A Nanobody Against a Thalassospira Receiver Domain

The target was the cyclic-phosphate processing Receiver domain-containing protein from Thalassospira.

Target sequence: MTYSLFIDDERFPVDDKAIIVRSVEAAIAYVRENGAPRHVSFDNDLGPGKREGWEFARWLVEYDLDLRRLPEDFTFSVHSQNCVRGPYIEGTLNRYLCDRQSDFTD

Starting nanobody: QVQLQESGGGLVAAGGSLRLSCAASGNVFGITTYGWYRQAPGKERELVASISSGGRTSYADSVKGRFTISRDNAKNTVYLAMASLKPEDTAVYYCAAEYEIPLKLPPSLSYSVKYWGQGTQVTVSS

Predicted complex (target, then binder):
């Protein structure tokens, strides 16, 4: 089963079929129960005192690292207005996925 | 598993009023938040108003002071009262509901899915 994951504390995704998670903990639990998403759309700021979306991005890298659990066609987007952590999420995942894609083609 | 049915759309003169209704049916126990969205031709769908189970509301800037969202939990119905309508409000209006689903494993966390209605046309003539 393929699905898209939307992590945000309040907003709705445009994608009619996206799975919505309202915390990093719920995102991790969903992936553990349901397997890898094909797409993740990230917000960073998930409420006062809550873990942030960049922590989930790092978790996804570790989730994929040894066993390549994310699909080859995995994609992501960032819908966060946070001008520091939004680019951090993008940079972290782009660097990882670029390196991973080289491994597939080699 | 949740069905949403909008009604109350139509043609109205600028400055006029309409009241949209959205009735939810099926397994409605898990609905936490209702929203109204609209989509004008050639534009992206945009959030107009939302209302949580606790009654907290939110509005797009373009409709603040003119539109009011409300819900009747006994009837599983959400309303959008629209006043001082402008030609720019012309769009298909969609009802949406966030439905919360528990995850199986501890801790007892949840995720949500979104349900959409079919839409109702609102046309504001100048």

Numbering is sequential along each chain, without an antibody scheme. All structures and binding outcomes here were computed, not measured.

The starting design bound mainly through CDR3 in the model. Its Leu103, Lys104, Leu105 and Leu109 lay along the target helix spanning Glu25 to Glu33, while Tyr111 and Ser112 met the target strand at Ile19 and Ile20. Binder Thr33, Tyr37, Glu98 and Lys114 surrounded the target's loop residue Phe12. Salt bridges joined binder Glu98 to target Arg22 and binder Arg45 to target Asp16.

1. L105V+L109E+S110D appeared highly detrimental to predicted binding. No reliable pose emerged. In CDR3, Leu105 had rested on target Glu33 and Leu109 on Glu25 and Ala26, which Ser110 grazed. Two new carboxylates near this acidic helix may have been repelled.

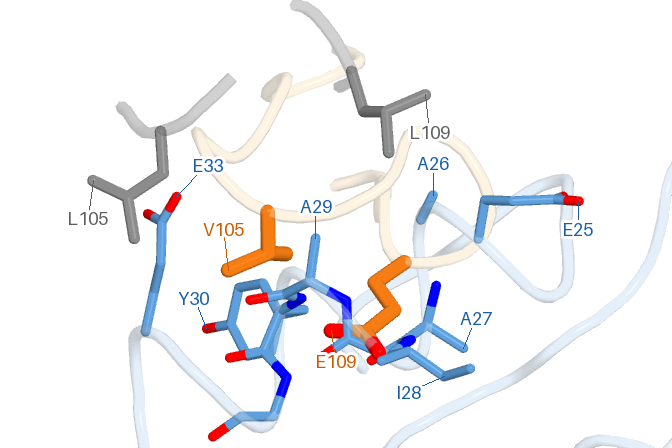
L109E and L105V overlaid on the earlier pose near target Glu25 and Glu33, with old side chains gray, new ones orange and target residues blue. Only one of the repeated predictions is pictured each time, with dashes for its possible hydrogen bonds; the text follows the consensus of the predictions, so the two can differ.

2. With T33V+S112F, the binder was predicted to grip the target far worse. Thr33 in CDR1 had contacted target Phe12, and Ser112 had paired backbones with target Ile20. The variant could not be placed confidently, leaving the cause unclear.

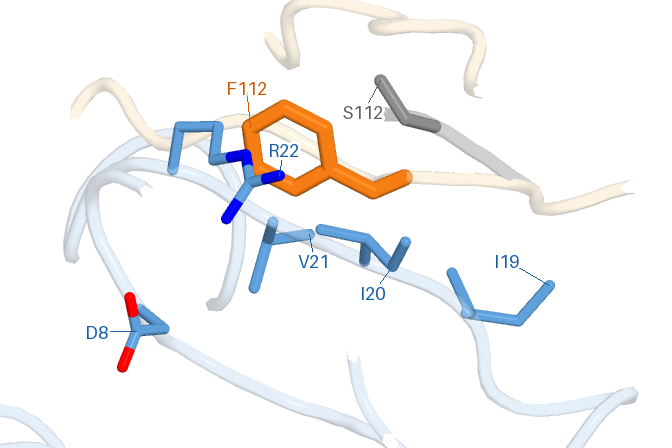
S112F overlaid on the earlier pose near target Ile20 and Arg22.

3. The prediction for S112D+K114W was, in short, much worse. Lys114 in CDR3 had lain against target Phe12 and hydrogen-bonded to the Pro13 backbone. No dependable pose remained; a bulky indole there, or a charge beside target Ile20, may have fitted poorly.

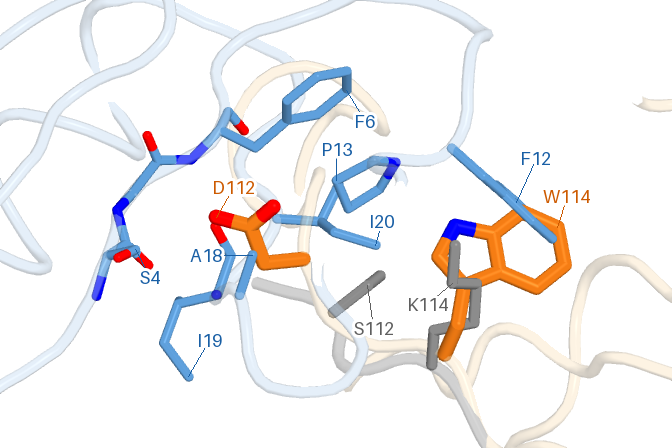
K114W and S112D overlaid on the earlier pose near target Phe12, Pro13 and Ile20.

4. The L109W+S112Q changes severely compromised predicted affinity. Both enlarged side chains already touching the target, at Glu25 and Ala26 and at Ile20 respectively. Crowding was plausible, but no trustworthy pose was available to show it.

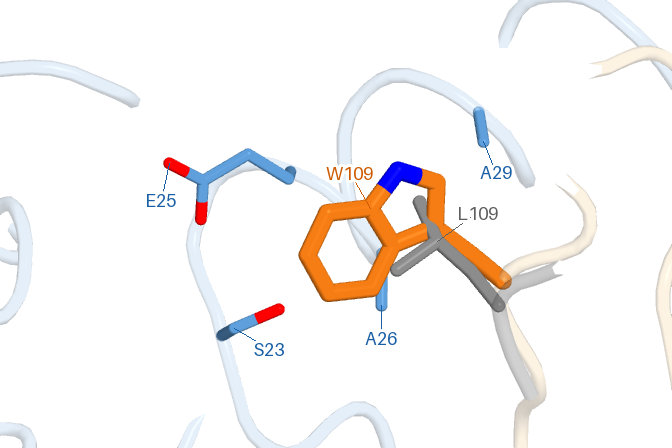
L109W with target Glu25, Ala26 and Ala29.

5. What L103F+V113L did was sharply reduce predicted binding. Leu103 had nestled among target Ala29, Tyr30 and Glu33, whereas Val113 only skimmed the target strand. The pose became uncertain, perhaps because a rigid ring suited the helix less than leucine.

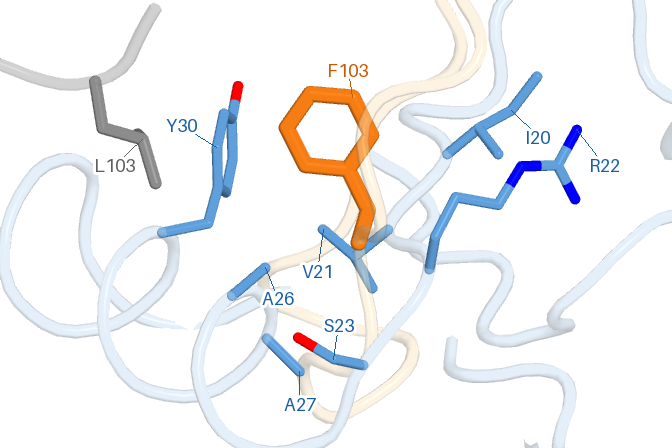
L103F overlaid on the earlier pose near target Ala26 and Tyr30.

6. L103T+S112N fell far short of the best design so far in predicted binding. No convincing complex formed. Threonine, shorter and more polar, might not have reproduced leucine's packing on the target helix, though the change opposite target Ile20 could also have been responsible.

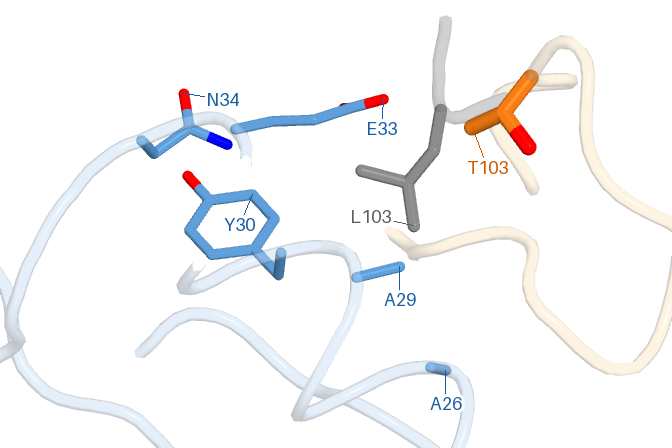
L103T with target Ala29, Tyr30 and Glu33.

7. L105F+S110I+V113K appeared very harmful to modelled binding. The changes altered one contact with target Glu33 and two marginal ones, at Ala26 and around Ile19. Without a settled pose, none could be singled out.

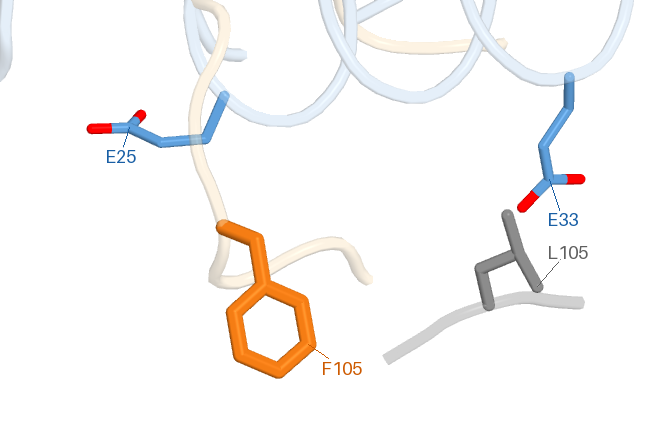
L105F overlaid on the earlier pose near target Glu25 and Glu33.

8. With L103Y+L105N+Y111F, the predicted grip was far weaker. Both helix-facing leucines gained polar groups, and Tyr111, which had packed on target Ile19 and Tyr30, lost its hydroxyl. No credible pose survived to distinguish these effects.

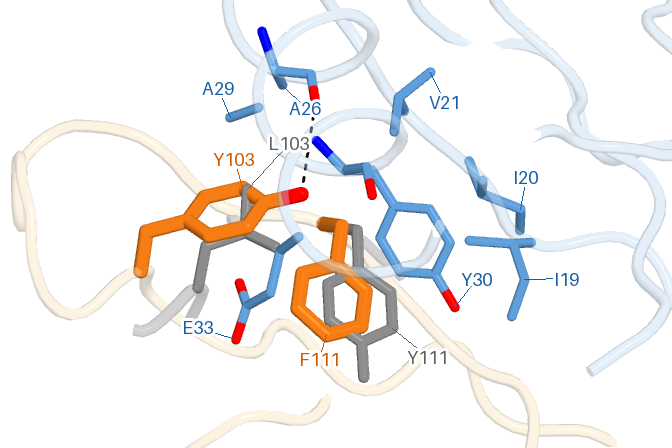
L103Y and Y111F with target Ile19, Ala29, Tyr30 and Glu33.

9. The computed verdict on L105I+Y111W was much worse. Isoleucine moved a branch closer to the backbone that bonded to target Glu33, and tryptophan may have been too large for the space by target Ile19 and Tyr30. The complex was too uncertain to check either idea.

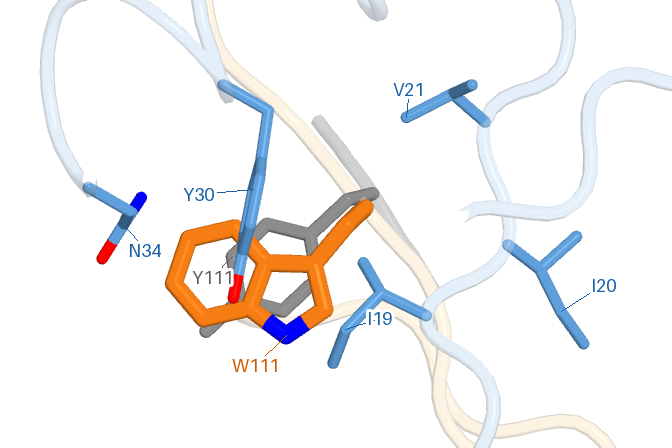
Y111W overlaid on the earlier pose near target Ile19 and Tyr30.

10. The T33R+L105F changes boosted predicted affinity and were carried forward. Arg33 retained the packing on target Phe12, added Glu10 and hydrogen-bonded to the Asp9 backbone, although it approached the like-charged Arg22. Phe105 kept the backbone bond to target Glu33 but lost the packing. Binder Glu98 and Lys114 gained packing on target Ile20 and Pro13 respectively. Since L105F also occurred in design 7, its effect evidently had to be read alongside its companions.

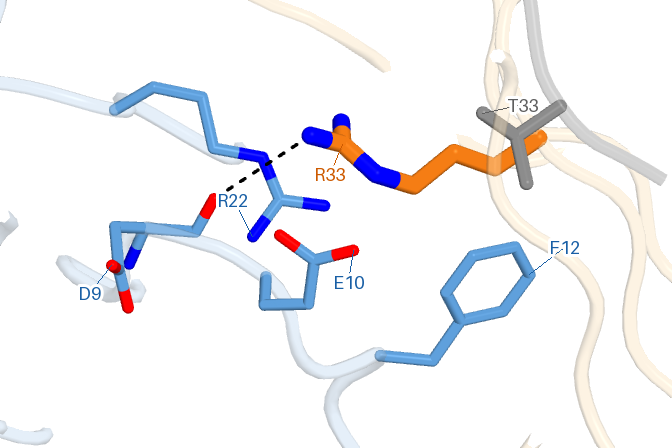
T33R with target Asp9, Glu10, Phe12 and Arg22.

11. What F29S+P106N did was strengthen predicted binding, and both changes were kept. Position 29 in CDR1 made no lasting contact before or after. Pro106 in CDR3 had merely brushed target Ala29, whereas Asn106 bonded through its backbone to target Glu33. Proline lacks an amide hydrogen, so replacing it plausibly supplied a donor. Binder Phe105 also gained packing on target Glu33, and Leu109 on Ala26.

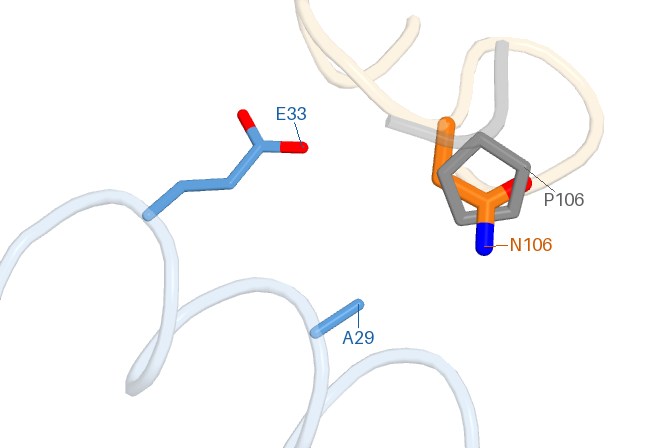
P106N with target Ala29 and Glu33.

12. R56K+E98I underperformed the best design so far in predicted binding. Arg56 in CDR2 had formed a salt bridge with target Glu10, which lysine did not maintain. Ile98 still touched target Phe12 but lost Glu98's packing on Ile20 and its salt bridge with Arg22. Losing two charge pairs probably explained the decline.

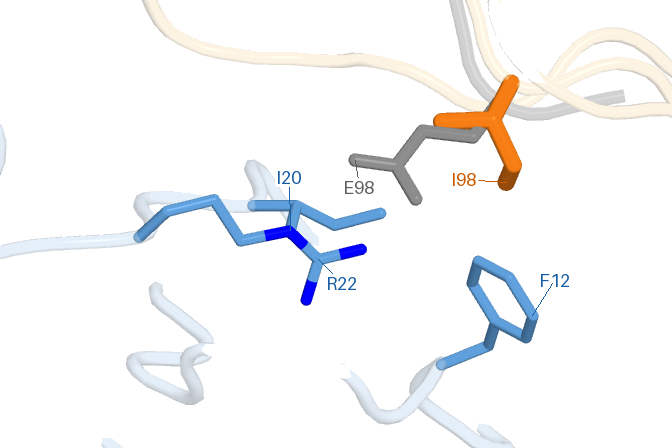
E98I with target Phe12, Ile20 and Arg22.

13. G35I+L103Y appeared strongly detrimental to predicted binding, leaving no reliable pose. Gly35 in CDR1 had sat at the edge of target Phe12, where a branched side chain may have lacked room. Leu103's fit against the target helix was also at stake, as in designs 5, 6 and 8.

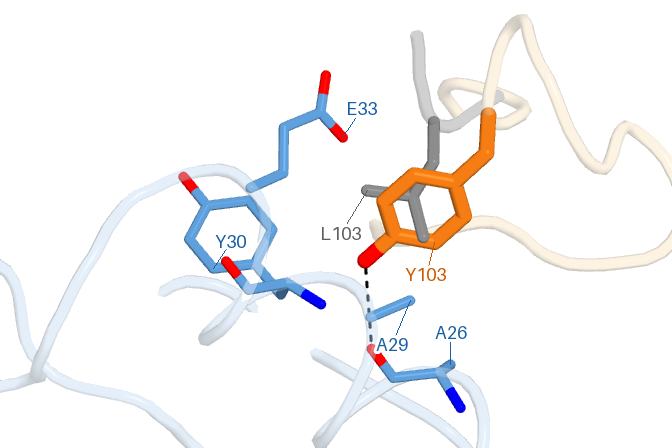
L103Y with target Ala29, Tyr30 and Glu33.

14. With Y34F+N106T, the binder was expected to grip about equally well, and the changes were not retained. Position 34 in CDR1 lost a faint contact with target Phe12. Thr106 preserved the backbone bond to target Glu33 and added another hydrogen bond to it, without net benefit.

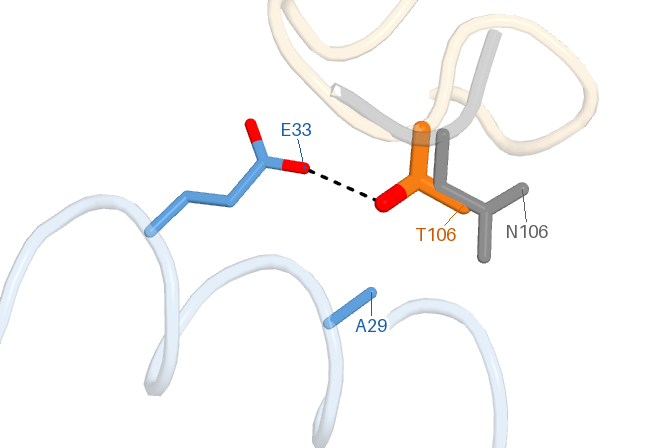
N106T with target Ala29 and Glu33.

15. In a word, the prediction for R33K+S112W was worse. Lys33 kept the bond Arg33 now made to the target's Glu10 backbone and still touched Phe12, but lost packing on Glu10 and remained near positive Arg22. Trp112 preserved the pairing with target Ile20 and reached Arg22, so added contact did not ensure improvement.

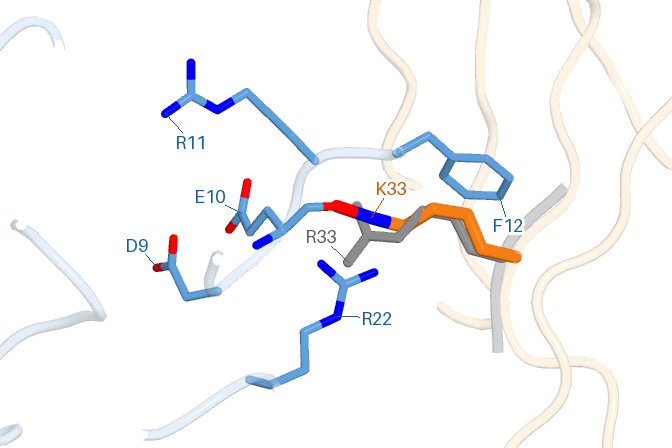
R33K with target Glu10, Phe12 and Arg22.

16. The L109F+S112V changes compromised predicted affinity. Phe109 added target Ala29 to Glu25 and Ala26, and Val112 kept serine's contacts with target Ile20. Elsewhere, binder Arg33, Arg56 and Glu98 lost their respective contacts with target Phe12, Glu10 and Ile20, suggesting that the larger side chains shifted the binder.

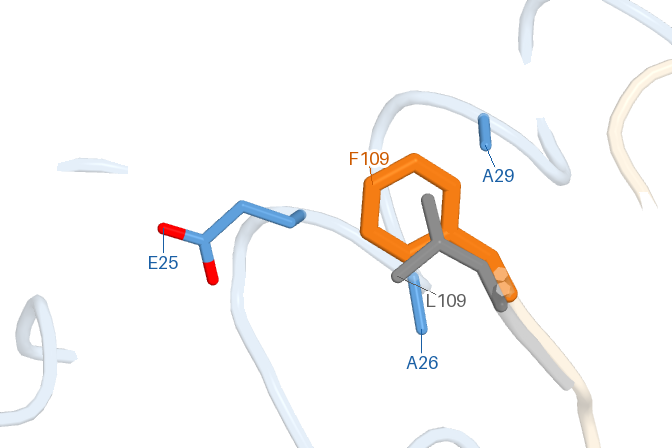
L109F with target Glu25, Ala26 and Ala29.

17. What R33N+S110M+K114L did was improve predicted binding, and this became the best design so far. Asn33 gave up target Glu10 but kept Phe12 and removed the positive charge near Arg22. Met110, like serine, only grazed target Ala26. Leu114 traded a hydrogen bond for packing across target Phe12, Pro13 and Ile20. Reduced repulsion and better nonpolar coverage could both have contributed.

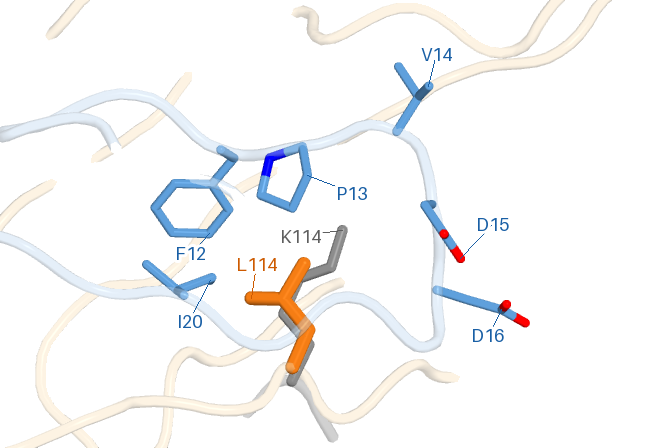
K114L with target Phe12, Pro13 and Ile20.

18. F105L+L109T+Y111Q trailed the best design so far in predicted binding. Leu105 kept both contacts with target Glu33, and Thr109 moved from target Glu25 to Ala26 and Ala29. Gln111 retained target Tyr30 but lost Ile19, while Leu114 lost target Pro13. These nonpolar losses perhaps outweighed new packing by binder Tyr37 on target Asp16 and Ser52 on Glu10.

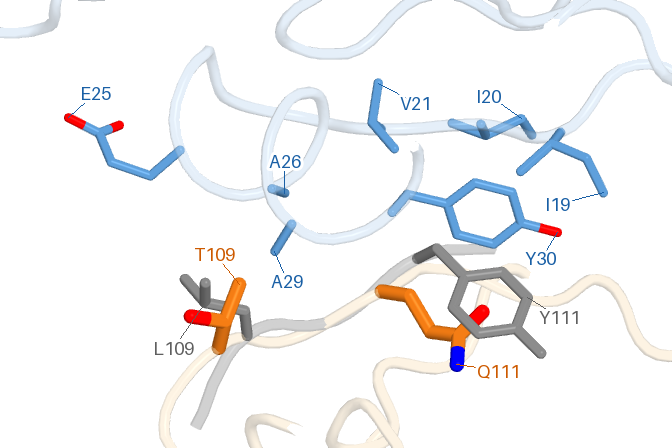
L109T and Y111Q with target Ile19, Glu25, Ala26, Ala29 and Tyr30.

Design 17 was the best overall, carrying F29S+T33N+L105F+P106N+S110M+K114L relative to the start. It was predicted to bind far better, with a confidently modelled interface.

Final sequence: QVQLQESGGGLVAAGGSLRLSCAASGNVSGITNYGWYRQAPGKERELVASISSGGRTSYADSVKGRFTISRDNAKNTVYLAMASLKPEDTAVYYCAAEYEIPLKFNPSLMYSVLYWGQGTQVTVSS

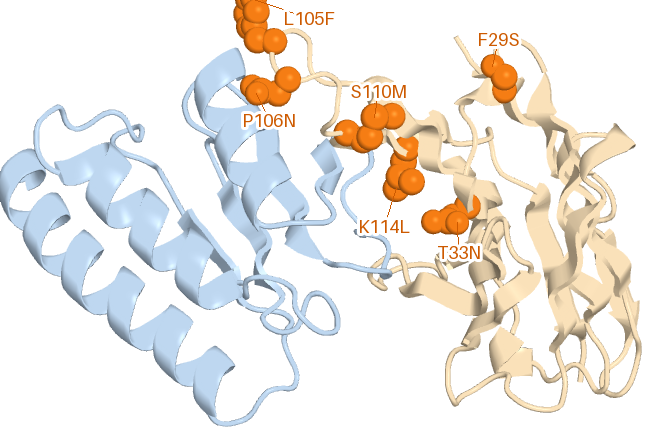
The final complex, with the target pale blue, the binder pale orange and side chains that differ from the start as orange spheres.

The predictions favored a binder that engaged the target's helix, strand and loop together. At the helix, this meant Leu103 against Ala29 and Tyr30, Leu109 against Glu25, and backbone bonds to Glu33 from binder positions 104 to 106, with Phe105 packing alongside and asparagine or threonine at 106. At the strand, it meant aromatic Tyr111 bridging target Ile19 and Tyr30, small Ser112 pairing with Ile20, and acidic Glu98 answering Arg22. At the loop, it meant neutral Asn33, Tyr37 and nonpolar Leu114 around target Phe12, with Trp116 against Asp16.

The predictions disfavored replacing binder Leu103, Leu109, Tyr111 or Ser112, removing Glu98's charge, adding acids near the target helix, and adding bulk at binder position 35. Because every design combined changes, these preferences remained inferences about individual residues.